User: The target is a bacterial two-component system response regulator.

Target sequence: MSAKEKTILIVDDELEVSELFSEMLTLVGFQVRSSHHYQHAIESINTSPPDGIVLDVMMPETSGLEVLNFVRKHPIYRDIPVVIVSSKGFPVDIDNGVKAGANIYLTKPVSFPDLTRAVQNALQASR

Starting binder: DRPVLRLLIALRDNGGLDFEALHHLAETVKLTEEDKQDTRDMVNENMPDYPEEREALFKKLDQ

Backbone model:
């Protein structure tokens, strides 16, 4: 097996959601890592950059957009595809996520097909 | 040691168990015969009132 699996980092403080997304993405062939806190997410990215990120912007005490800002400002990581998943689905929230540099924005609850398709599409668009 | 069953249970418990998700599973994951039977059992136990959708899914699983 010479094909390299793509690695997805999930950043979400809700353990049950993170586990569900991890199972979904692992079954369709991704390697998956999880971070439940902003600082751990940054450390994880720096240690081993993922091929894509699934990011919840509604984390307590820190906006999840701070992870996105870190990635987009970084000279090496700035093109990593980011899929936002969020319980905030008003047009202004979606627009803010896209303006901050998210490739795709999904509103919770997120279905198995929607999550896997979004991640696959984001990875394909990044070349 | 049964990752498809774990996903099925998680979908059931989180409101994501529907025929679109189950078709996606069948289309994107290589299911063993045990996985197919777990899927059939989950549908029969949790979604009994959808005979046409059940038939279509089971036909796909039997391919």

All structures and binding effects here are model predictions, and experiments might show something different.

The first round is L25→Q in the binder's second helix. What happens?

Expert: Predicted affinity falls sharply. Binder L25 packs against target F112, whereas the glutamine variant has no reliable bound pose. A polar amide is probably a poor substitute for leucine against an aromatic ring. The starting design remains the reference, the best so far, on which each new round builds.

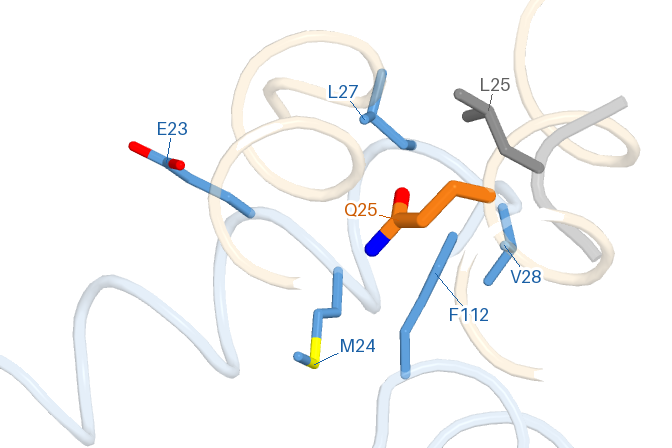
L25→Q overlaid on the earlier pose near target M24, L27 and F112, with the old side chain gray, the new one orange and target residues blue. The close-ups each come from a single predicted structure, whose polar contacts are dashed; the discussion ignores those that don't recur across predictions.

User: What about G16→M and M47→H, both in binder loops?

Expert: Predicted affinity rises, and both substitutions enter the reference. Binder G16 has no consistent target contact, but methionine there reaches target S111. Position 47 makes no lasting contact with either side chain. The added packing is a plausible cause, though neither substitution is tested alone.

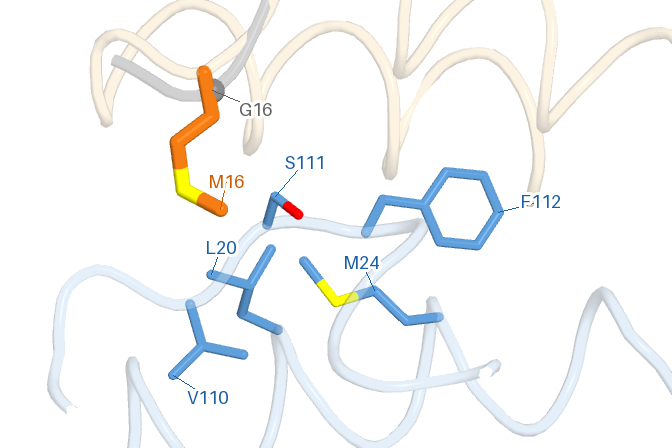
G16→M with target L20, M24, S111 and F112.

User: Next is R6→H in the first helix, with L25→V.

Expert: There is a large fall in predicted affinity, so the reference stays. Binder R6 packs against target E23 and forms a salt bridge with it, while the shorter, mostly uncharged histidine only grazes it. Binder V25 still meets target F112. The lost charge pair may matter, as may valine's smaller size and weaker preference for helices.

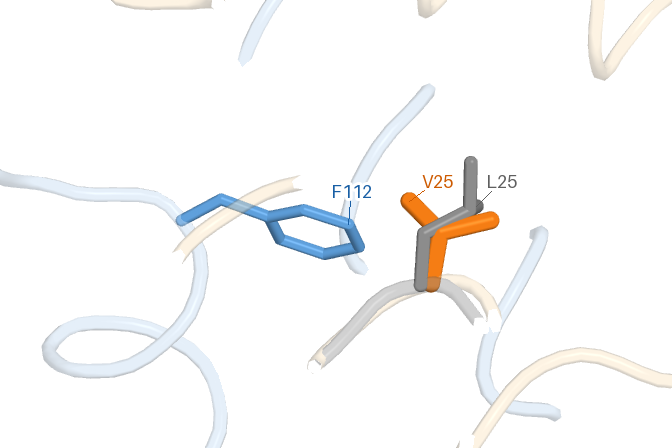
L25→V beside target F112.

User: How does L11→Y fare in the first helix?

Expert: Predicted affinity drops steeply, and the substitution is discarded. Binder L11 rests on target F112, but with tyrosine the binder has no dependable placement. The larger ring and its hydroxyl may not fit a space that suits leucine.

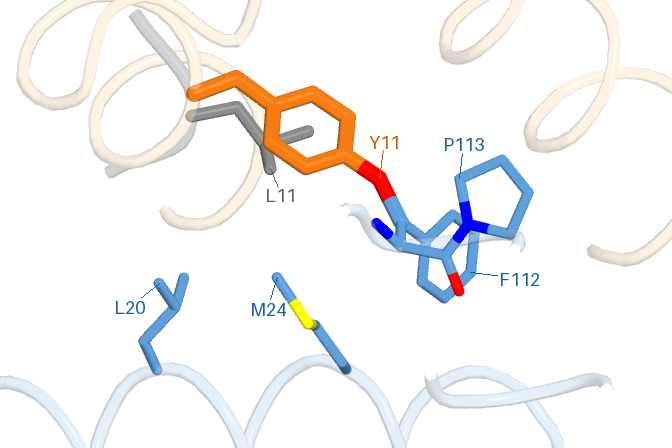
L11→Y near target L20, M24, F112 and P113.

User: And L7→M in the first helix, with T28→R in the second?

Expert: Predicted affinity falls, so neither is kept. Binder L7 lies against target M24, L27 and F112. Methionine keeps M24 and L27 and adds E23, but leaves F112, while binder P3 and V4 lose their hold on target L27. Binder T28 only brushes target V28 and F112, and arginine instead hydrogen-bonds to target Q120. That bond apparently does not make up for the lost nonpolar packing.

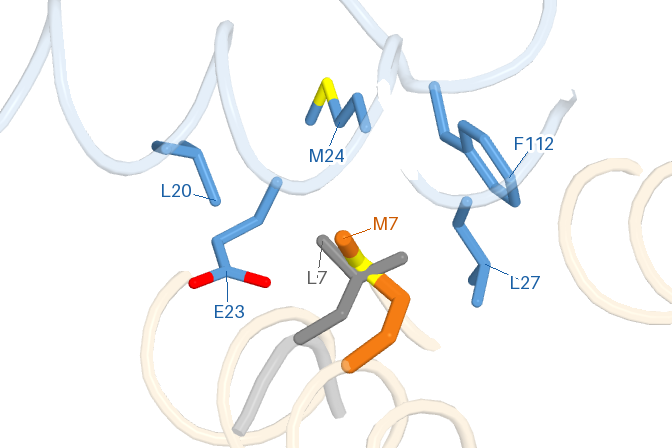
L7→M among target E23, M24, L27 and F112.

User: What follows from E20→M and L25→V, both in the second helix?

Expert: Predicted affinity falls a long way, and the reference holds. Binder E20 packs on target P113 and forms a salt bridge with target R117, although it also lies near the like-charged target D114. Methionine removes that charge, while valine shortens the side chain facing target F112. No clear pose emerges, and either change could be responsible.

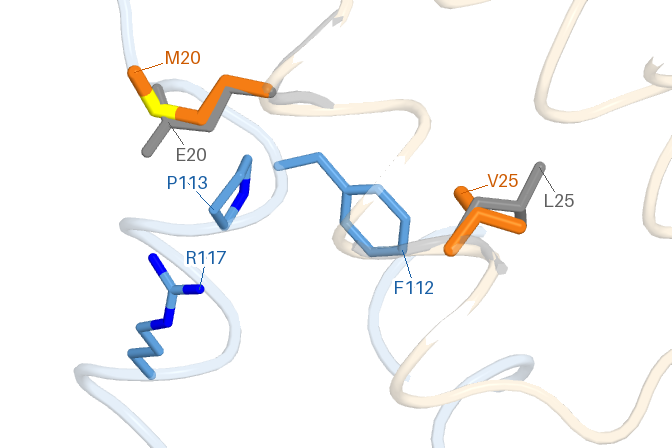
E20→M and L25→V with target F112, P113 and R117.

User: Suppose the binder takes L7→T and L25→E.

Expert: The pair is rejected with a steep fall in predicted affinity. Both leucines pack on target F112, and binder L7 also covers target M24 and L27. The variant cannot be placed with confidence. A small polar group and a negative charge are likely poor partners for this greasy surface.

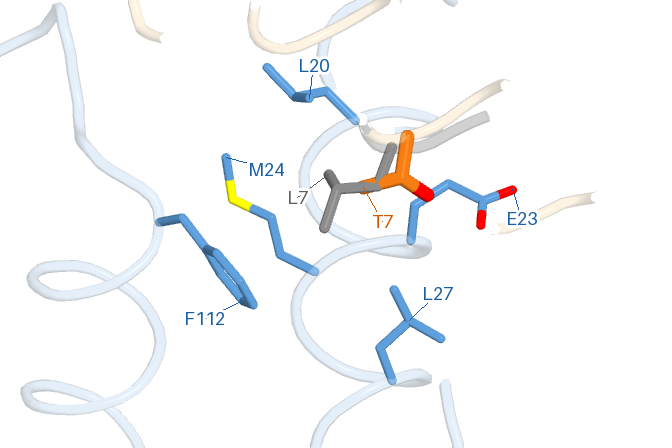
L7→T superimposed on the earlier pose, near target M24, L27 and F112.

User: What does R6→N do together with L25→V?

Expert: Predicted affinity falls heavily, leaving the reference unchanged, and the pose is uncertain. Asparagine cannot reproduce binder R6's salt bridge to target E23, and valine offers less reach toward target F112. Every variant with V25 has fared badly, but each carries a second substitution, so valine's own cost is unresolved.

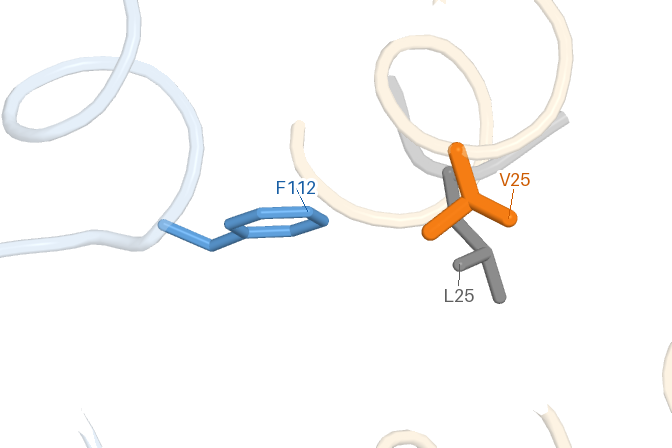
L25→V next to target F112.

User: Now M16→L in the loop, with A21→P in the second helix?

Expert: A large drop in predicted affinity rules these out. Binder M16 packs on target S111, and binder A21 lightly touches target F112 and P113. The variant lacks a convincing pose. Proline has no backbone NH and may distort the helix beside those residues, though the branched leucine could also fit poorly.

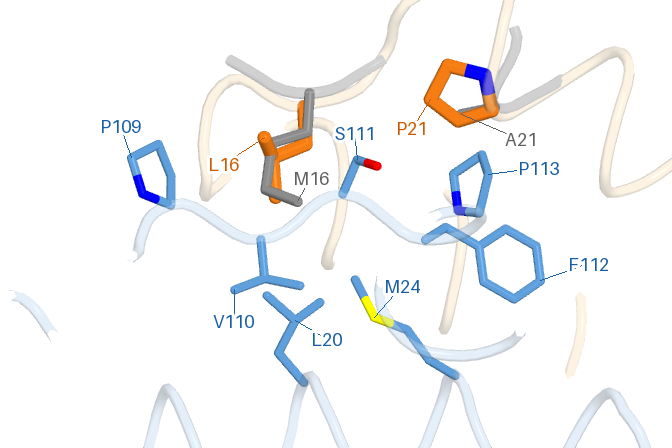
M16→L and A21→P around target S111, F112 and P113.

User: How about V4→L in the first helix, with M16→W?

Expert: Predicted affinity is far lower, and neither carries forward. Binder V4 contacts target L27 and binder M16 contacts target S111, but with both enlarged, no trustworthy complex is modelled. Crowding is one possibility, since tryptophan is much bulkier and less adaptable than methionine.

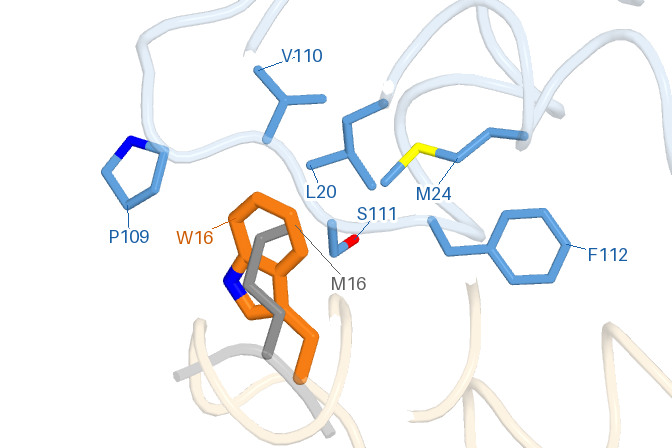
M16→W near target L20, M24, S111 and F112.

User: What comes of A21→N and H24→F in the second helix?

Expert: Predicted affinity rises, making this the new reference. Where binder A21 made only glancing contact, asparagine packs on target F112 and hydrogen-bonds to its backbone. Binder F24 keeps histidine's packing on target F112 and P113, and trades the hydrogen bond to target T116 for packing against it. Elsewhere, binder A10 and L11 settle on target L20, while binder L11 leaves target F112 and binder M16 leaves target S111. A backbone hydrogen bond beside a nonpolar ring seems to suit this patch, but the two contributions cannot be separated.

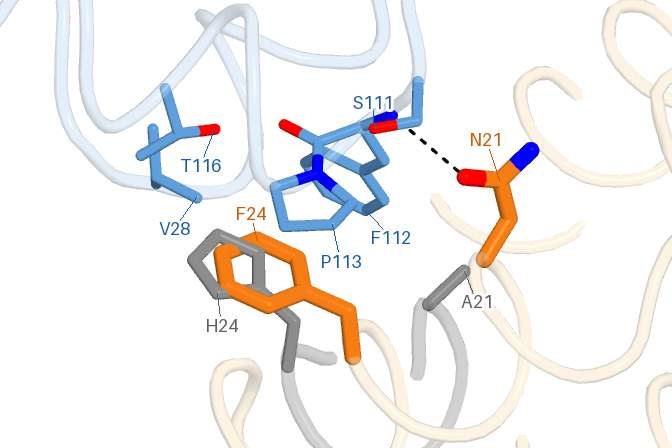
H24→F and A21→N with target F112, P113 and T116.

User: From there, what about L11→I and E20→M?

Expert: Predicted affinity falls markedly, so both are dropped. Binder I11 packs on target L20 as leucine does, and binder M20 packs on target P113 as glutamate does. The contacts do not explain this loss.

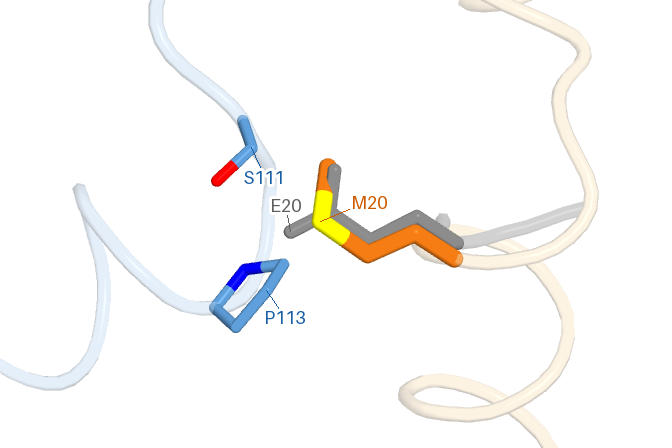
E20→M beside target S111 and P113.

User: And L7→N with E20→H?

Expert: The reference stays, because predicted affinity plunges. Binder L7 spans target E23, M24, L27 and F112, and binder E20 sits on target P113. The variant has no well-defined pose. Asparagine probably cannot replace leucine's nonpolar surface, although histidine may share the blame.

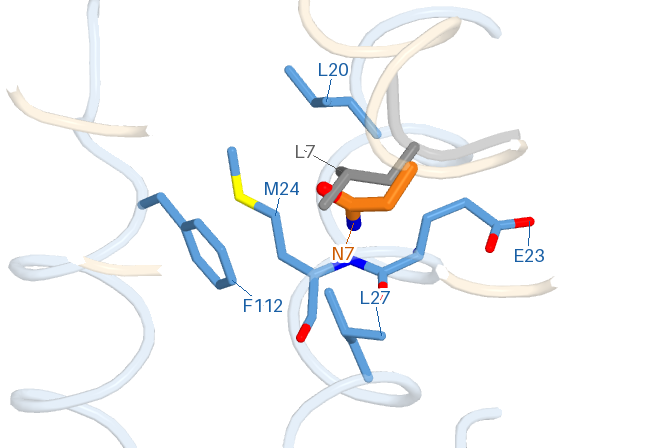
L7→N among target E23, M24, L27 and F112.

User: What happens with A10→V in the first helix, plus L25→Y?

Expert: Predicted affinity again falls sharply, and the pair is set aside. Binder A10 touches target L20 and binder L25 touches target F112, but the variant's placement is unreliable. Tyrosine may be too bulky at position 25, and valine, which branches close to the backbone, may sit awkwardly in the helix.

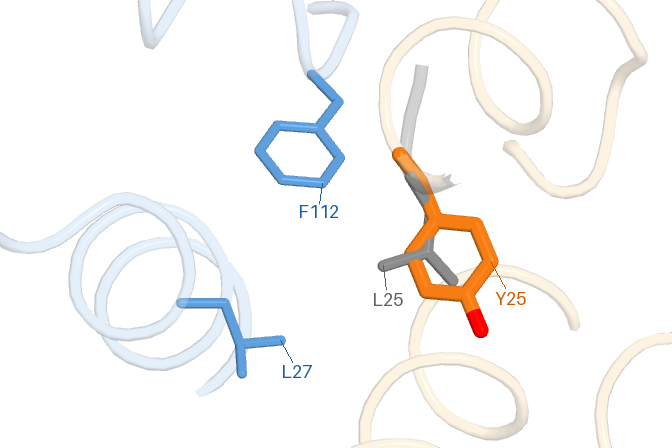
L25→Y near target L27 and F112.

User: What does D13→E do in the first helix?

Expert: Predicted affinity is essentially unchanged, and the reference keeps D13. Neither aspartate nor glutamate holds a steady target contact here, so lengthening the side chain while keeping its charge probably alters little.

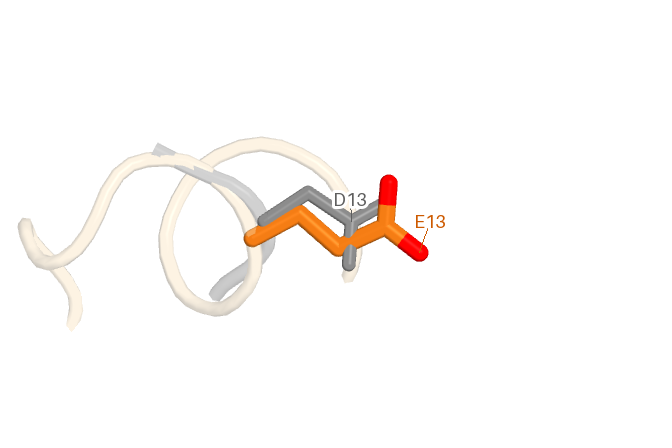
D13→E, with no target residue close enough to be drawn.

User: And if D13→E comes with E20→N?

Expert: Predicted affinity stays about level, so neither is adopted. Binder E13 again makes no lasting contact. Binder N20 only skims target S111 and P113, where glutamate packs on P113. Since D13→E alone is neutral, this suggests that position 20 needs neither its negative charge nor that close packing in this reference.

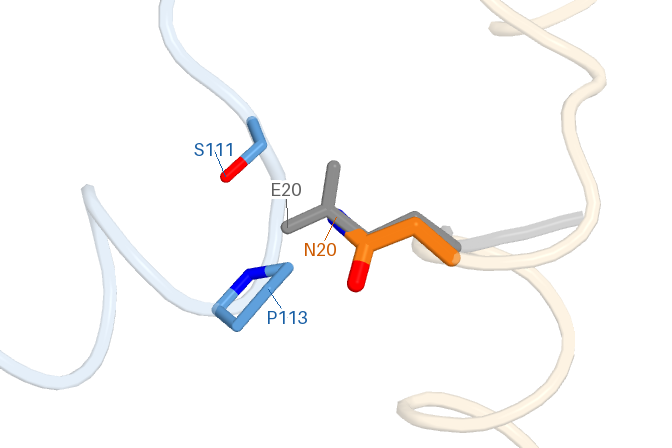
E20→N beside target S111 and P113.

User: What about E20→K with T28→W?

Expert: Predicted affinity falls substantially, and the reference is retained. Binder E20 rests on target P113, while binder T28 hardly reaches target V28. With a reversed charge at one position and a large ring at the other, no credible pose is found. Either could be disruptive, and the cause remains open.

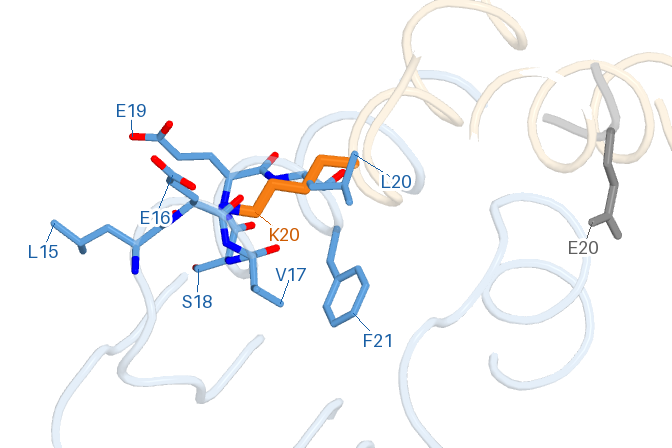
E20→K laid onto the earlier pose, with target L15 through F21 drawn.

User: How does A10→L fare?

Expert: Predicted affinity rises, and the substitution joins the reference. Binder A10 reaches only target L20, whereas leucine also packs on target E19 and E23, although binder L7 loses contact with target M24. Leucine favors helices and probably covers more of L20 and the nonpolar stems of the neighboring glutamates. As the only substitution in this round, it can take the credit.

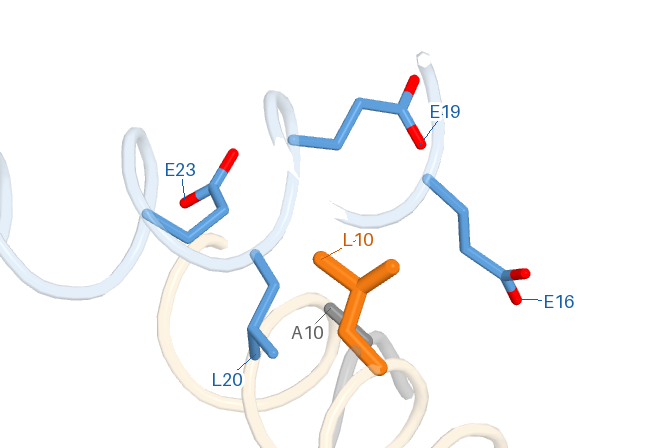
A10→L with target E16, E19, L20 and E23.

User: Which design is best overall?

Expert: The one carrying A10→L, G16→M, A21→N, H24→F and M47→H. Its predicted affinity is far above that of the starting binder, and its interface is modelled with confidence.

Final binder: DRPVLRLLILLRDNGMLDFENLHFLAETVKLTEEDKQDTRDMVNENHPDYPEEREALFKKLDQ

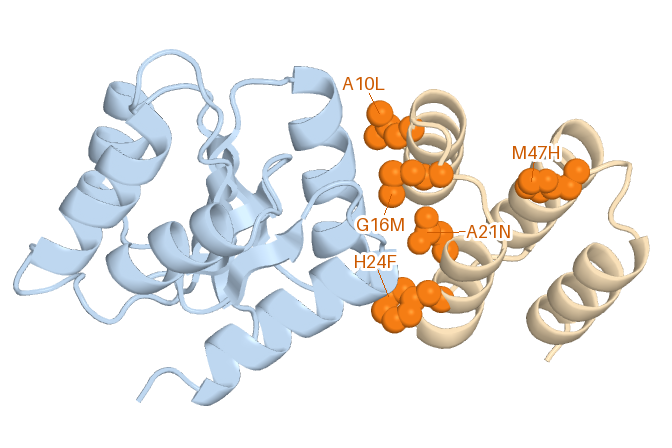
The final complex, with the target pale blue, the binder pale orange and side chains that differ from the start shown as orange spheres.

User: What does this target want from a binder?

Expert: The predictions favor nonpolar coverage of target L20, L27 and F112 by two binder helices. In the first, binder L7 spans target L27 and F112, with binder P3 and V4 also on L27. Binder L10 and L11 cover target L20, joined by M16 from the loop. In the second, binder L25 meets target F112, and the ring of binder F24 lies across target F112, P113 and T116.

Polar groups appear to suit places with a specific partner: binder R6 pairs with target E23, and binder N21 bonds to the backbone of target F112. Binder position 13 tolerates glutamate, and position 20 tolerates asparagine alongside it, though variants with methionine, histidine or lysine at 20 all fare poorly.

The clearest things to avoid are glutamine at binder position 25 and tyrosine at 11, each of which alone greatly lowers predicted affinity. Paired substitutions also caution against other replacements of L25, polar residues at 7, losing R6, proline at 21 and tryptophan at 16. Added size is favored where it seems to fill available space, as leucine does at binder position 10.